# Designing a minibinder against an Aeromonas monooxygenase

The target was a monooxygenase from Aeromonas.

Target sequence: MCWSRGSSAMPLAKSITREPGFISKIWTENPHTGEAGGIYLFEDEASALAYAKMHEQRVLAMGASAVQYKLFDVNEPLSRITRGIV

Starting minibinder: SNHRFPLVETLKAEEGDDEITVTVTLAVIVRDGGTTTITEKTYIMRFRKRRRGGGDDDDLLRFLRLLQYYLDNPYLLN

The two are predicted to dock like this:
């Protein structure tokens, strides 16, 4: 999967910049494995969660089935030392 | 707020004989009271390959067009 293969992803990228609370997205791809991705940053938790919910609804509307759910606790003492949380 | 709050998306497309499988993974940080967790949800969808054109039937392009369509028209999500 490769975002840069055509211009079809450019309108998508422009639309994403207008999402509430959106700050940035790094677009990643690996044409050898067929993997792609994005690292988004949002202004706050509510904006990130709202986007995640809408994106979930979009993929479900496209016929997706949920197949896995994982939940990780954050190690707060270590994460504070490295400034991952406050 | 001036915090940066991440969301991580991973997609993988796998081509089979009669279908392309697209897997989408979303990971997000959730703070609920005094607890911080990361939730990771994975979804799978399948697109049938068209007989015409073989592997260049634009099934991946169809995925991207649908994603754009719903992104631009959020009111269509029920």
């Amino acid at each position: 999967m490769c975002w840069s293969r055509g211009s079809s992803a450019m309108p998508l990228a422009k639309s994403i910049t207008r999402e509430p609370g959106f700050i940035s997205k790094i677009w990643t791809e690996n044409p050898h494995t067929g993997e792609a991705g994005g690292i988004y940053l949002f202004e706050d938790e509510a904006s990130a969660l709202a986007y995640a919910k809408m994106h979930e609804q979009r993929v479900l509307a496209m016929g997706a089935s949920a197949v896995q759910y994982k939940l990780f606790d954050v190690n707060e003492p270590l994460s504070r030392i490295t400034r991952g949380i406050v | 707020s001036n915090h940066r709050f991440p969301l991580v998306e991973t997609l993988k497309a796998e081509e089979g004989d009669d279908e392309i499988t697209v897997t989408v993974t979303l990971a997000v940080i959730v703070r609920d009271g005094g607890t911080t967790t990361i939730t990771e949800k994975t979804y799978i969808m399948r697109f049938r390959k068209r007989r015409r054109g073989g592997g260049d039937d634009d099934d991946l392009l169809r995925f991207l067009r649908l994603l754009q369509y719903y992104l631009d028209n959020p009111y269509l999500l029920n």

Every structure and binding effect described here was predicted by computation, and none was measured.

## The strands and the N-terminal loop

Round 1 brought T42->N, in the binder's third strand, which tended to worsen predicted binding. Both residues made backbone hydrogen bonds with target V67 and Q68, but asparagine traded threonine's packing on V67 for side-chain contacts with Q68. Binder E9 also lost its salt bridge to target K25. Threonine's branched side chain probably suited the strand better, and the starting design remained the incumbent.

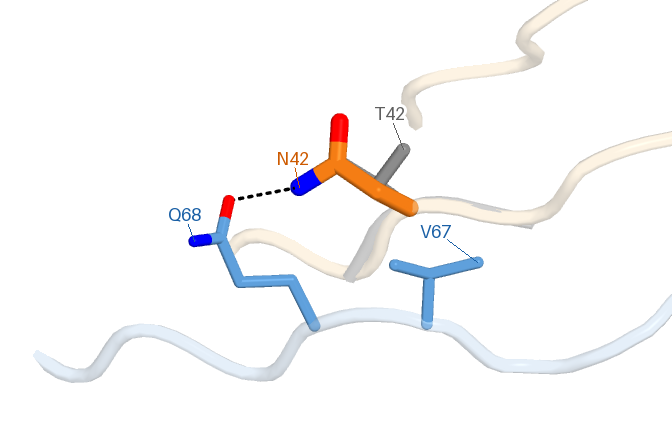
T42->N beside target V67 and Q68, with the old side chain gray, the new one orange and target residues blue. Here and below, any dashes link polar atoms that lie close in one sampled model; the text counts only contacts that most of the models share.

In round 2, the predicted effect of L7->Y, in the first strand, was severely detrimental. Leucine had paired its backbone with target Y40 and nestled against Y40, F42 and A52; with tyrosine, no reliable complex emerged. The edit added both a ring and a hydroxyl, and alone could not show which was at fault.

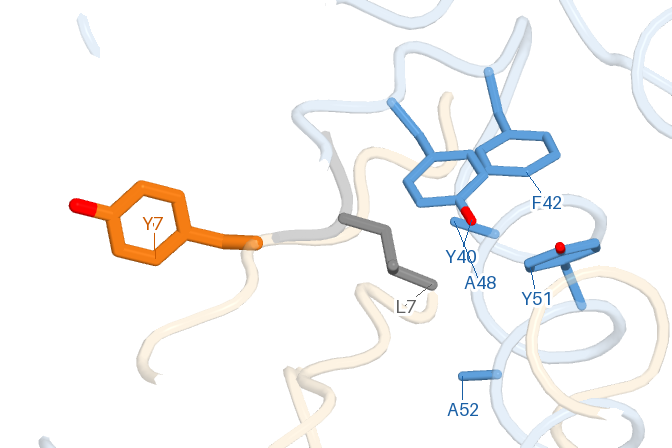
L7->Y, overlaid on the earlier pose, near target Y40, F42 and A52.

With V28->A in round 3, the complex was expected to form far less readily. This second-strand valine had rested on target L49, and the variant could not be placed with confidence. Removing its methyl groups may have left a gap in the hydrophobic packing.

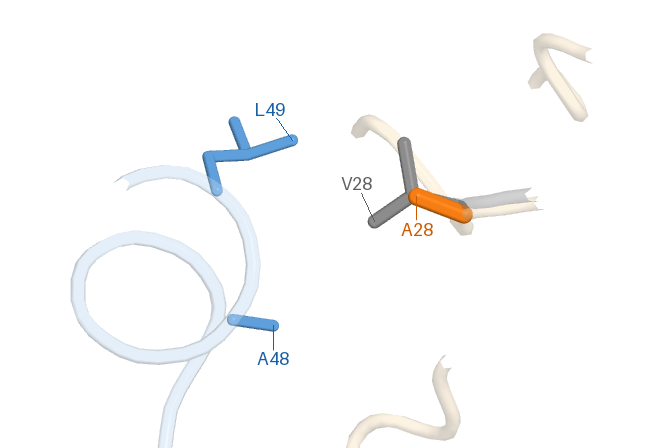
V28->A beside target A48 and L49.

Round 4 was R4->I, in the N-terminal loop, and the computed call was worse. Either side chain lay against target L41, while binder T39 lost touch with target L71. These contacts offered no clear explanation.

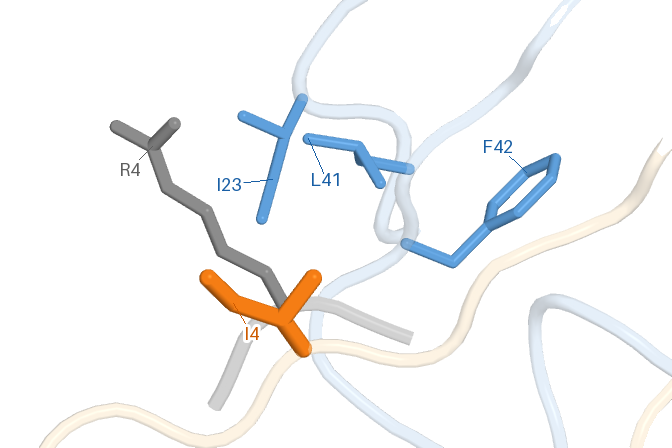
R4->I near target I23, L41 and F42.

Round 5 brought S1->N, which left predicted binding about the same. Neither residue engaged the target consistently, as might be expected at a chain end. The incumbent kept its serine.

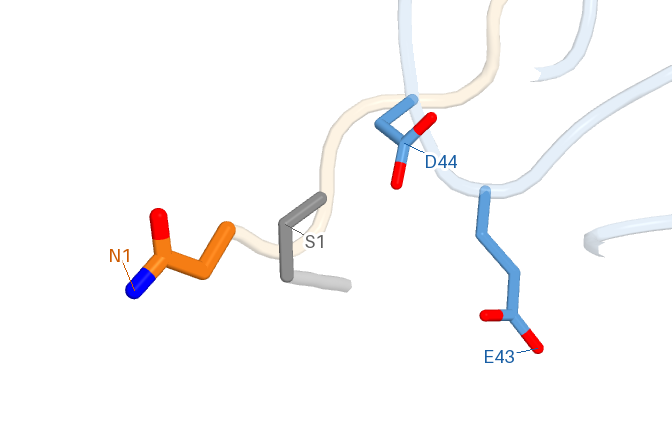
S1->N near target E43 and D44.

In round 6, the modelled effect of E9->S was strongly detrimental. This first-strand glutamate had paired its backbone with target G38, formed a salt bridge with K25, and hydrogen-bonded to Y40 and H55. The variant had no dependable binding mode, perhaps because serine was too short to reach across that surface.

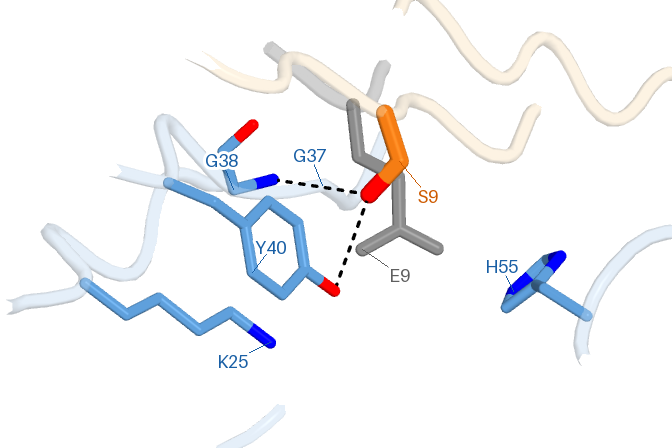
E9->S among target K25, G38, Y40 and H55.

After K12->D in round 7, the complex was predicted to form much less readily. Farther along the first strand, lysine had lain against target E35, and aspartate yielded no convincing arrangement. Putting one acid beside another plausibly caused repulsion, and aspartate is also a poor strand former.

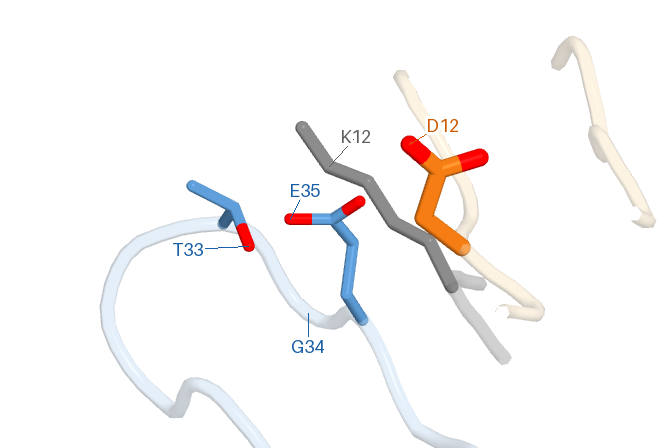
K12->D beside target T33, G34 and E35.

For round 8, E40->D in the third strand, the computed call was far worse. Glutamate had held target K70 through backbone pairing, packing and a salt bridge, whereas the variant's placement was uncertain. Since the charge was unchanged, reach or strand preference probably mattered.

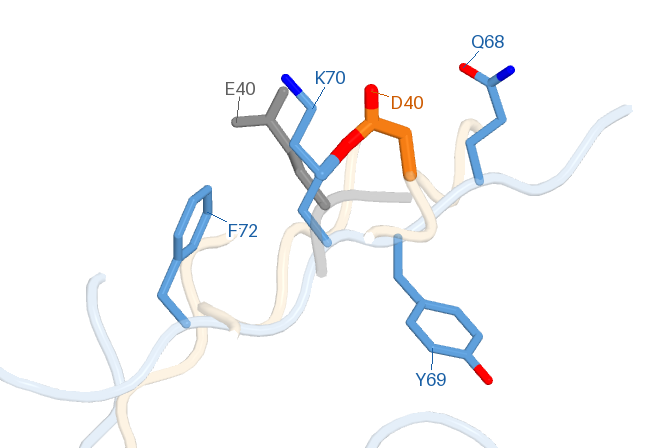
E40->D near target K70 and F72.

## Nonpolar faces of the helix and third strand

Round 9 brought L67->K, in the binder's helix, which sharply worsened predicted binding. Leucine had sat against target L12 and H55; lysine gave no trustworthy complex. Burying a charge in that packing was the likely cost.

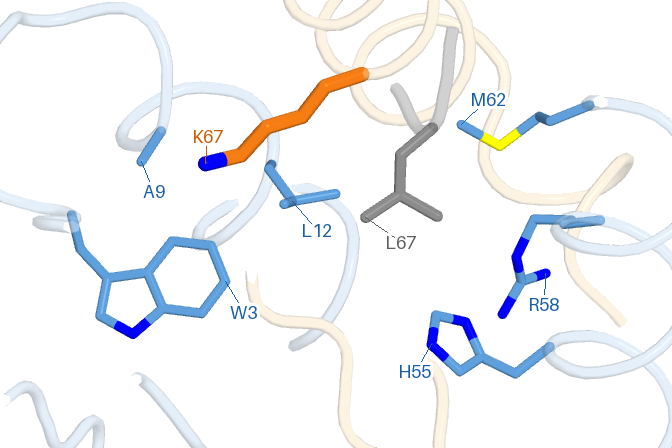
L67->K, overlaid on the earlier pose, near target L12, H55 and R58.

In round 10, the predicted effect of I38->E was heavily detrimental. Isoleucine had paired its backbone with target F72 and covered the side chains of F72 and V74. The variant could not be positioned reliably, presumably because a carboxylate was a poor match for that greasy patch.

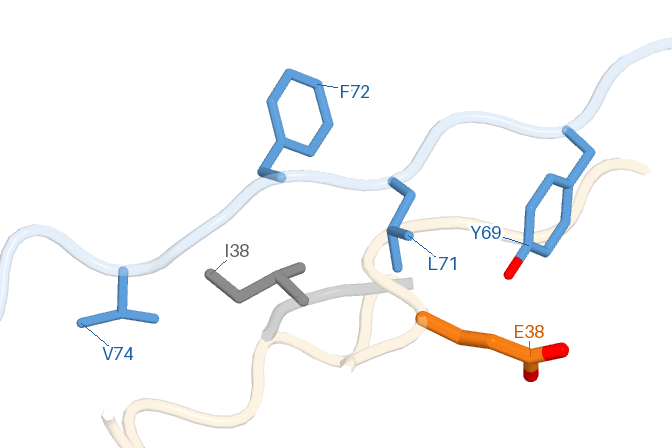
I38->E, overlaid on the earlier pose, beside target F72 and V74.

## The first strand

With L7->F in round 11, the complex was predicted to form more readily, and this design became the incumbent. Phenylalanine kept the backbone bond to target Y40 and the packing on Y40 and A52, giving up F42 but reaching Y51 and H55. Nearby, binder E9 lost its salt bridge to target K25 and its packing on Y40. The site evidently had room for a ring, which suggested that tyrosine's hydroxyl had been the trouble in round 2.

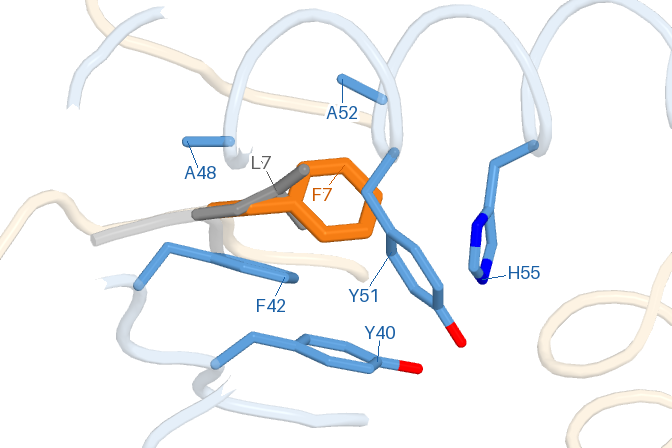
L7->F among target Y40, F42, Y51, A52 and H55.

Round 12 added E9->M, and the computed call was better. By then, glutamate retained only its backbone bond to target G38 and a hydrogen bond to Y40. Methionine preserved the backbone pairing and instead packed against Y40 and H55. Taken with the serine result, this suggested that the position needed length more than charge, at least alongside binder F7. The new incumbent carried both F7 and M9.

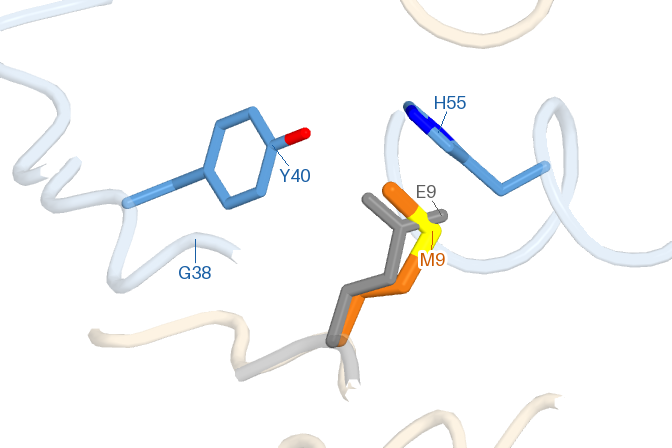
E9->M beside target G38, Y40 and H55.

Round 13 brought A13->S, which greatly worsened predicted binding. Alanine's only contact had been a backbone hydrogen bond to target G34, yet the variant had no well-supported binding mode. Serine could in principle make the same bond, so the contacts left this unexplained.

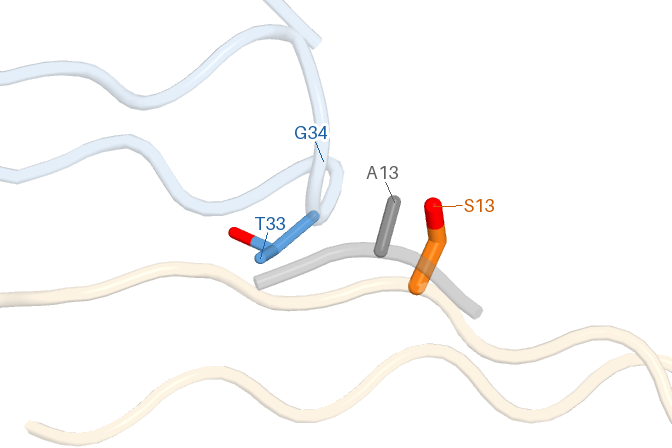
A13->S near target T33 and G34.

## The helix and the end of the third strand

In round 14, the modelled effect of Y70->F was markedly detrimental. In the incumbent, this helix tyrosine touched the target only through a backbone hydrogen bond to R58. Deleting its hydroxyl nonetheless left the complex uncertain, for reasons that contact did not reveal.

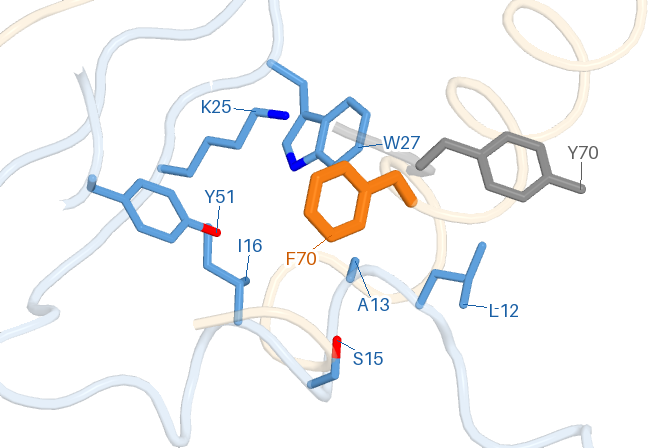
Y70->F, overlaid on the earlier pose, with target L12, S15, I16 and W27.

After M45->Y in round 15, the complex was expected to form far less readily. This third-strand methionine had fitted against target V59, M62 and A64, and tyrosine produced no credible fit. A rigid ring with a polar tip probably could not follow that nonpolar surface as a flexible chain did.

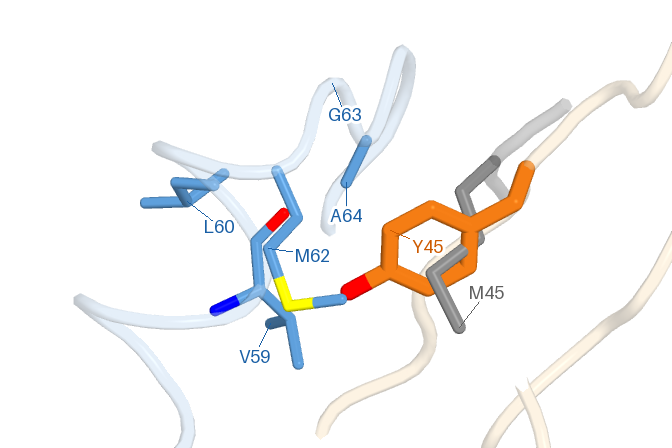
M45->Y among target V59, M62 and A64.

For round 16, Q68->L in the helix, the computed call was worse. Leucine kept glutamine's packing on target W27 and G37 and added A36, but forfeited the hydrogen bond to K25. Elsewhere, binder R31 lost its salt bridge to target E45 and came near the like-charged R80. The extra packing apparently did not repay those polar losses.

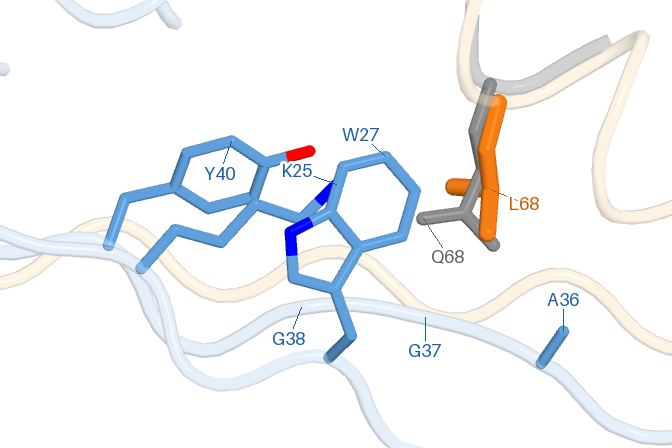
Q68->L near target K25, W27, A36 and G37.

Round 17 brought D72->A, also in the helix, which drastically worsened predicted binding. In the incumbent, aspartate formed a salt bridge with target K25 and hydrogen bonds to Y40 and H55, the same partners binder E9 had engaged at the start. Alanine could supply none of these, which probably explained why no reliable complex was found.

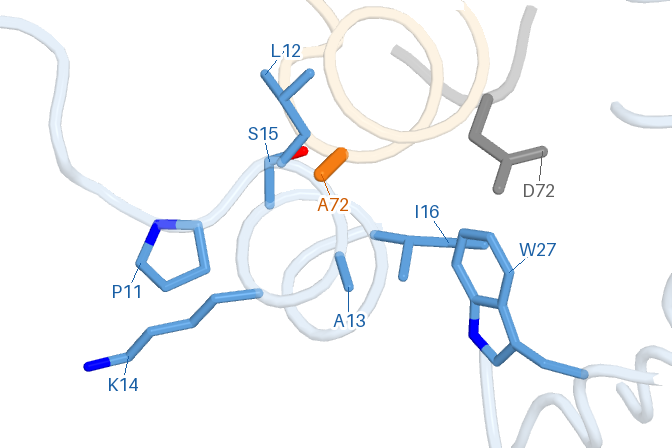
D72->A, overlaid on the earlier pose, with target L12, S15, I16 and W27.

## The overall complex

The best design was the incumbent from round 12, carrying L7->F and E9->M. Its interface was modelled with confidence, and its predicted binding was far better than that of the start.

Final minibinder: SNHRFPFVMTLKAEEGDDEITVTVTLAVIVRDGGTTTITEKTYIMRFRKRRRGGGDDDDLLRFLRLLQYYLDNPYLLN

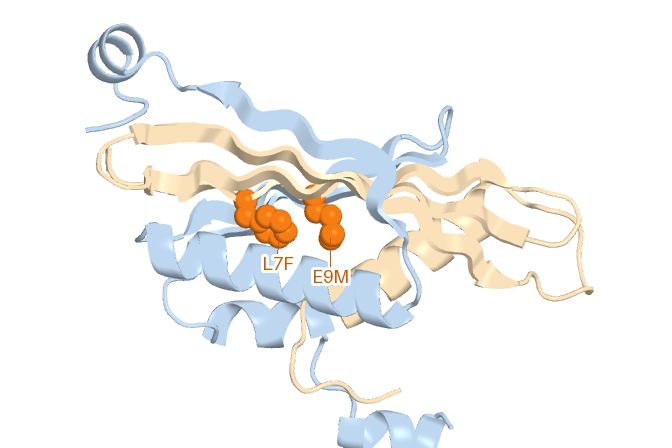
The whole final complex, with the target pale blue, the binder pale orange and side chains changed from the start as orange spheres.

## What this target wants

The predictions favored a binder that paired its first strand with the target between G34 and F42, and its third strand between S65 and V74, with a helix supplying further contacts. Threonine at binder position 42 suited that pairing better than asparagine.

They favored nonpolar side chains of the appropriate shape: binder F7 and M9 against target Y40 and H55, V28 on target L49, I38 on target F72 and V74, M45 on target V59, M62 and A64, and L67 in the helix. Polar groups were preferred where they had partners: binder K12 beside target E35, E40 with target K70, and Q68 and D72 with target K25. Binder R4, A13 and Y70 were also best retained, for unclear reasons, while position 1 tolerated asparagine.

The predictions argued against tyrosine at binder positions 7 and 45, lysine at 67, acids at 12 and 38, shortened side chains at 9, 28 and 40, and loss of the polar groups at 68 and 72.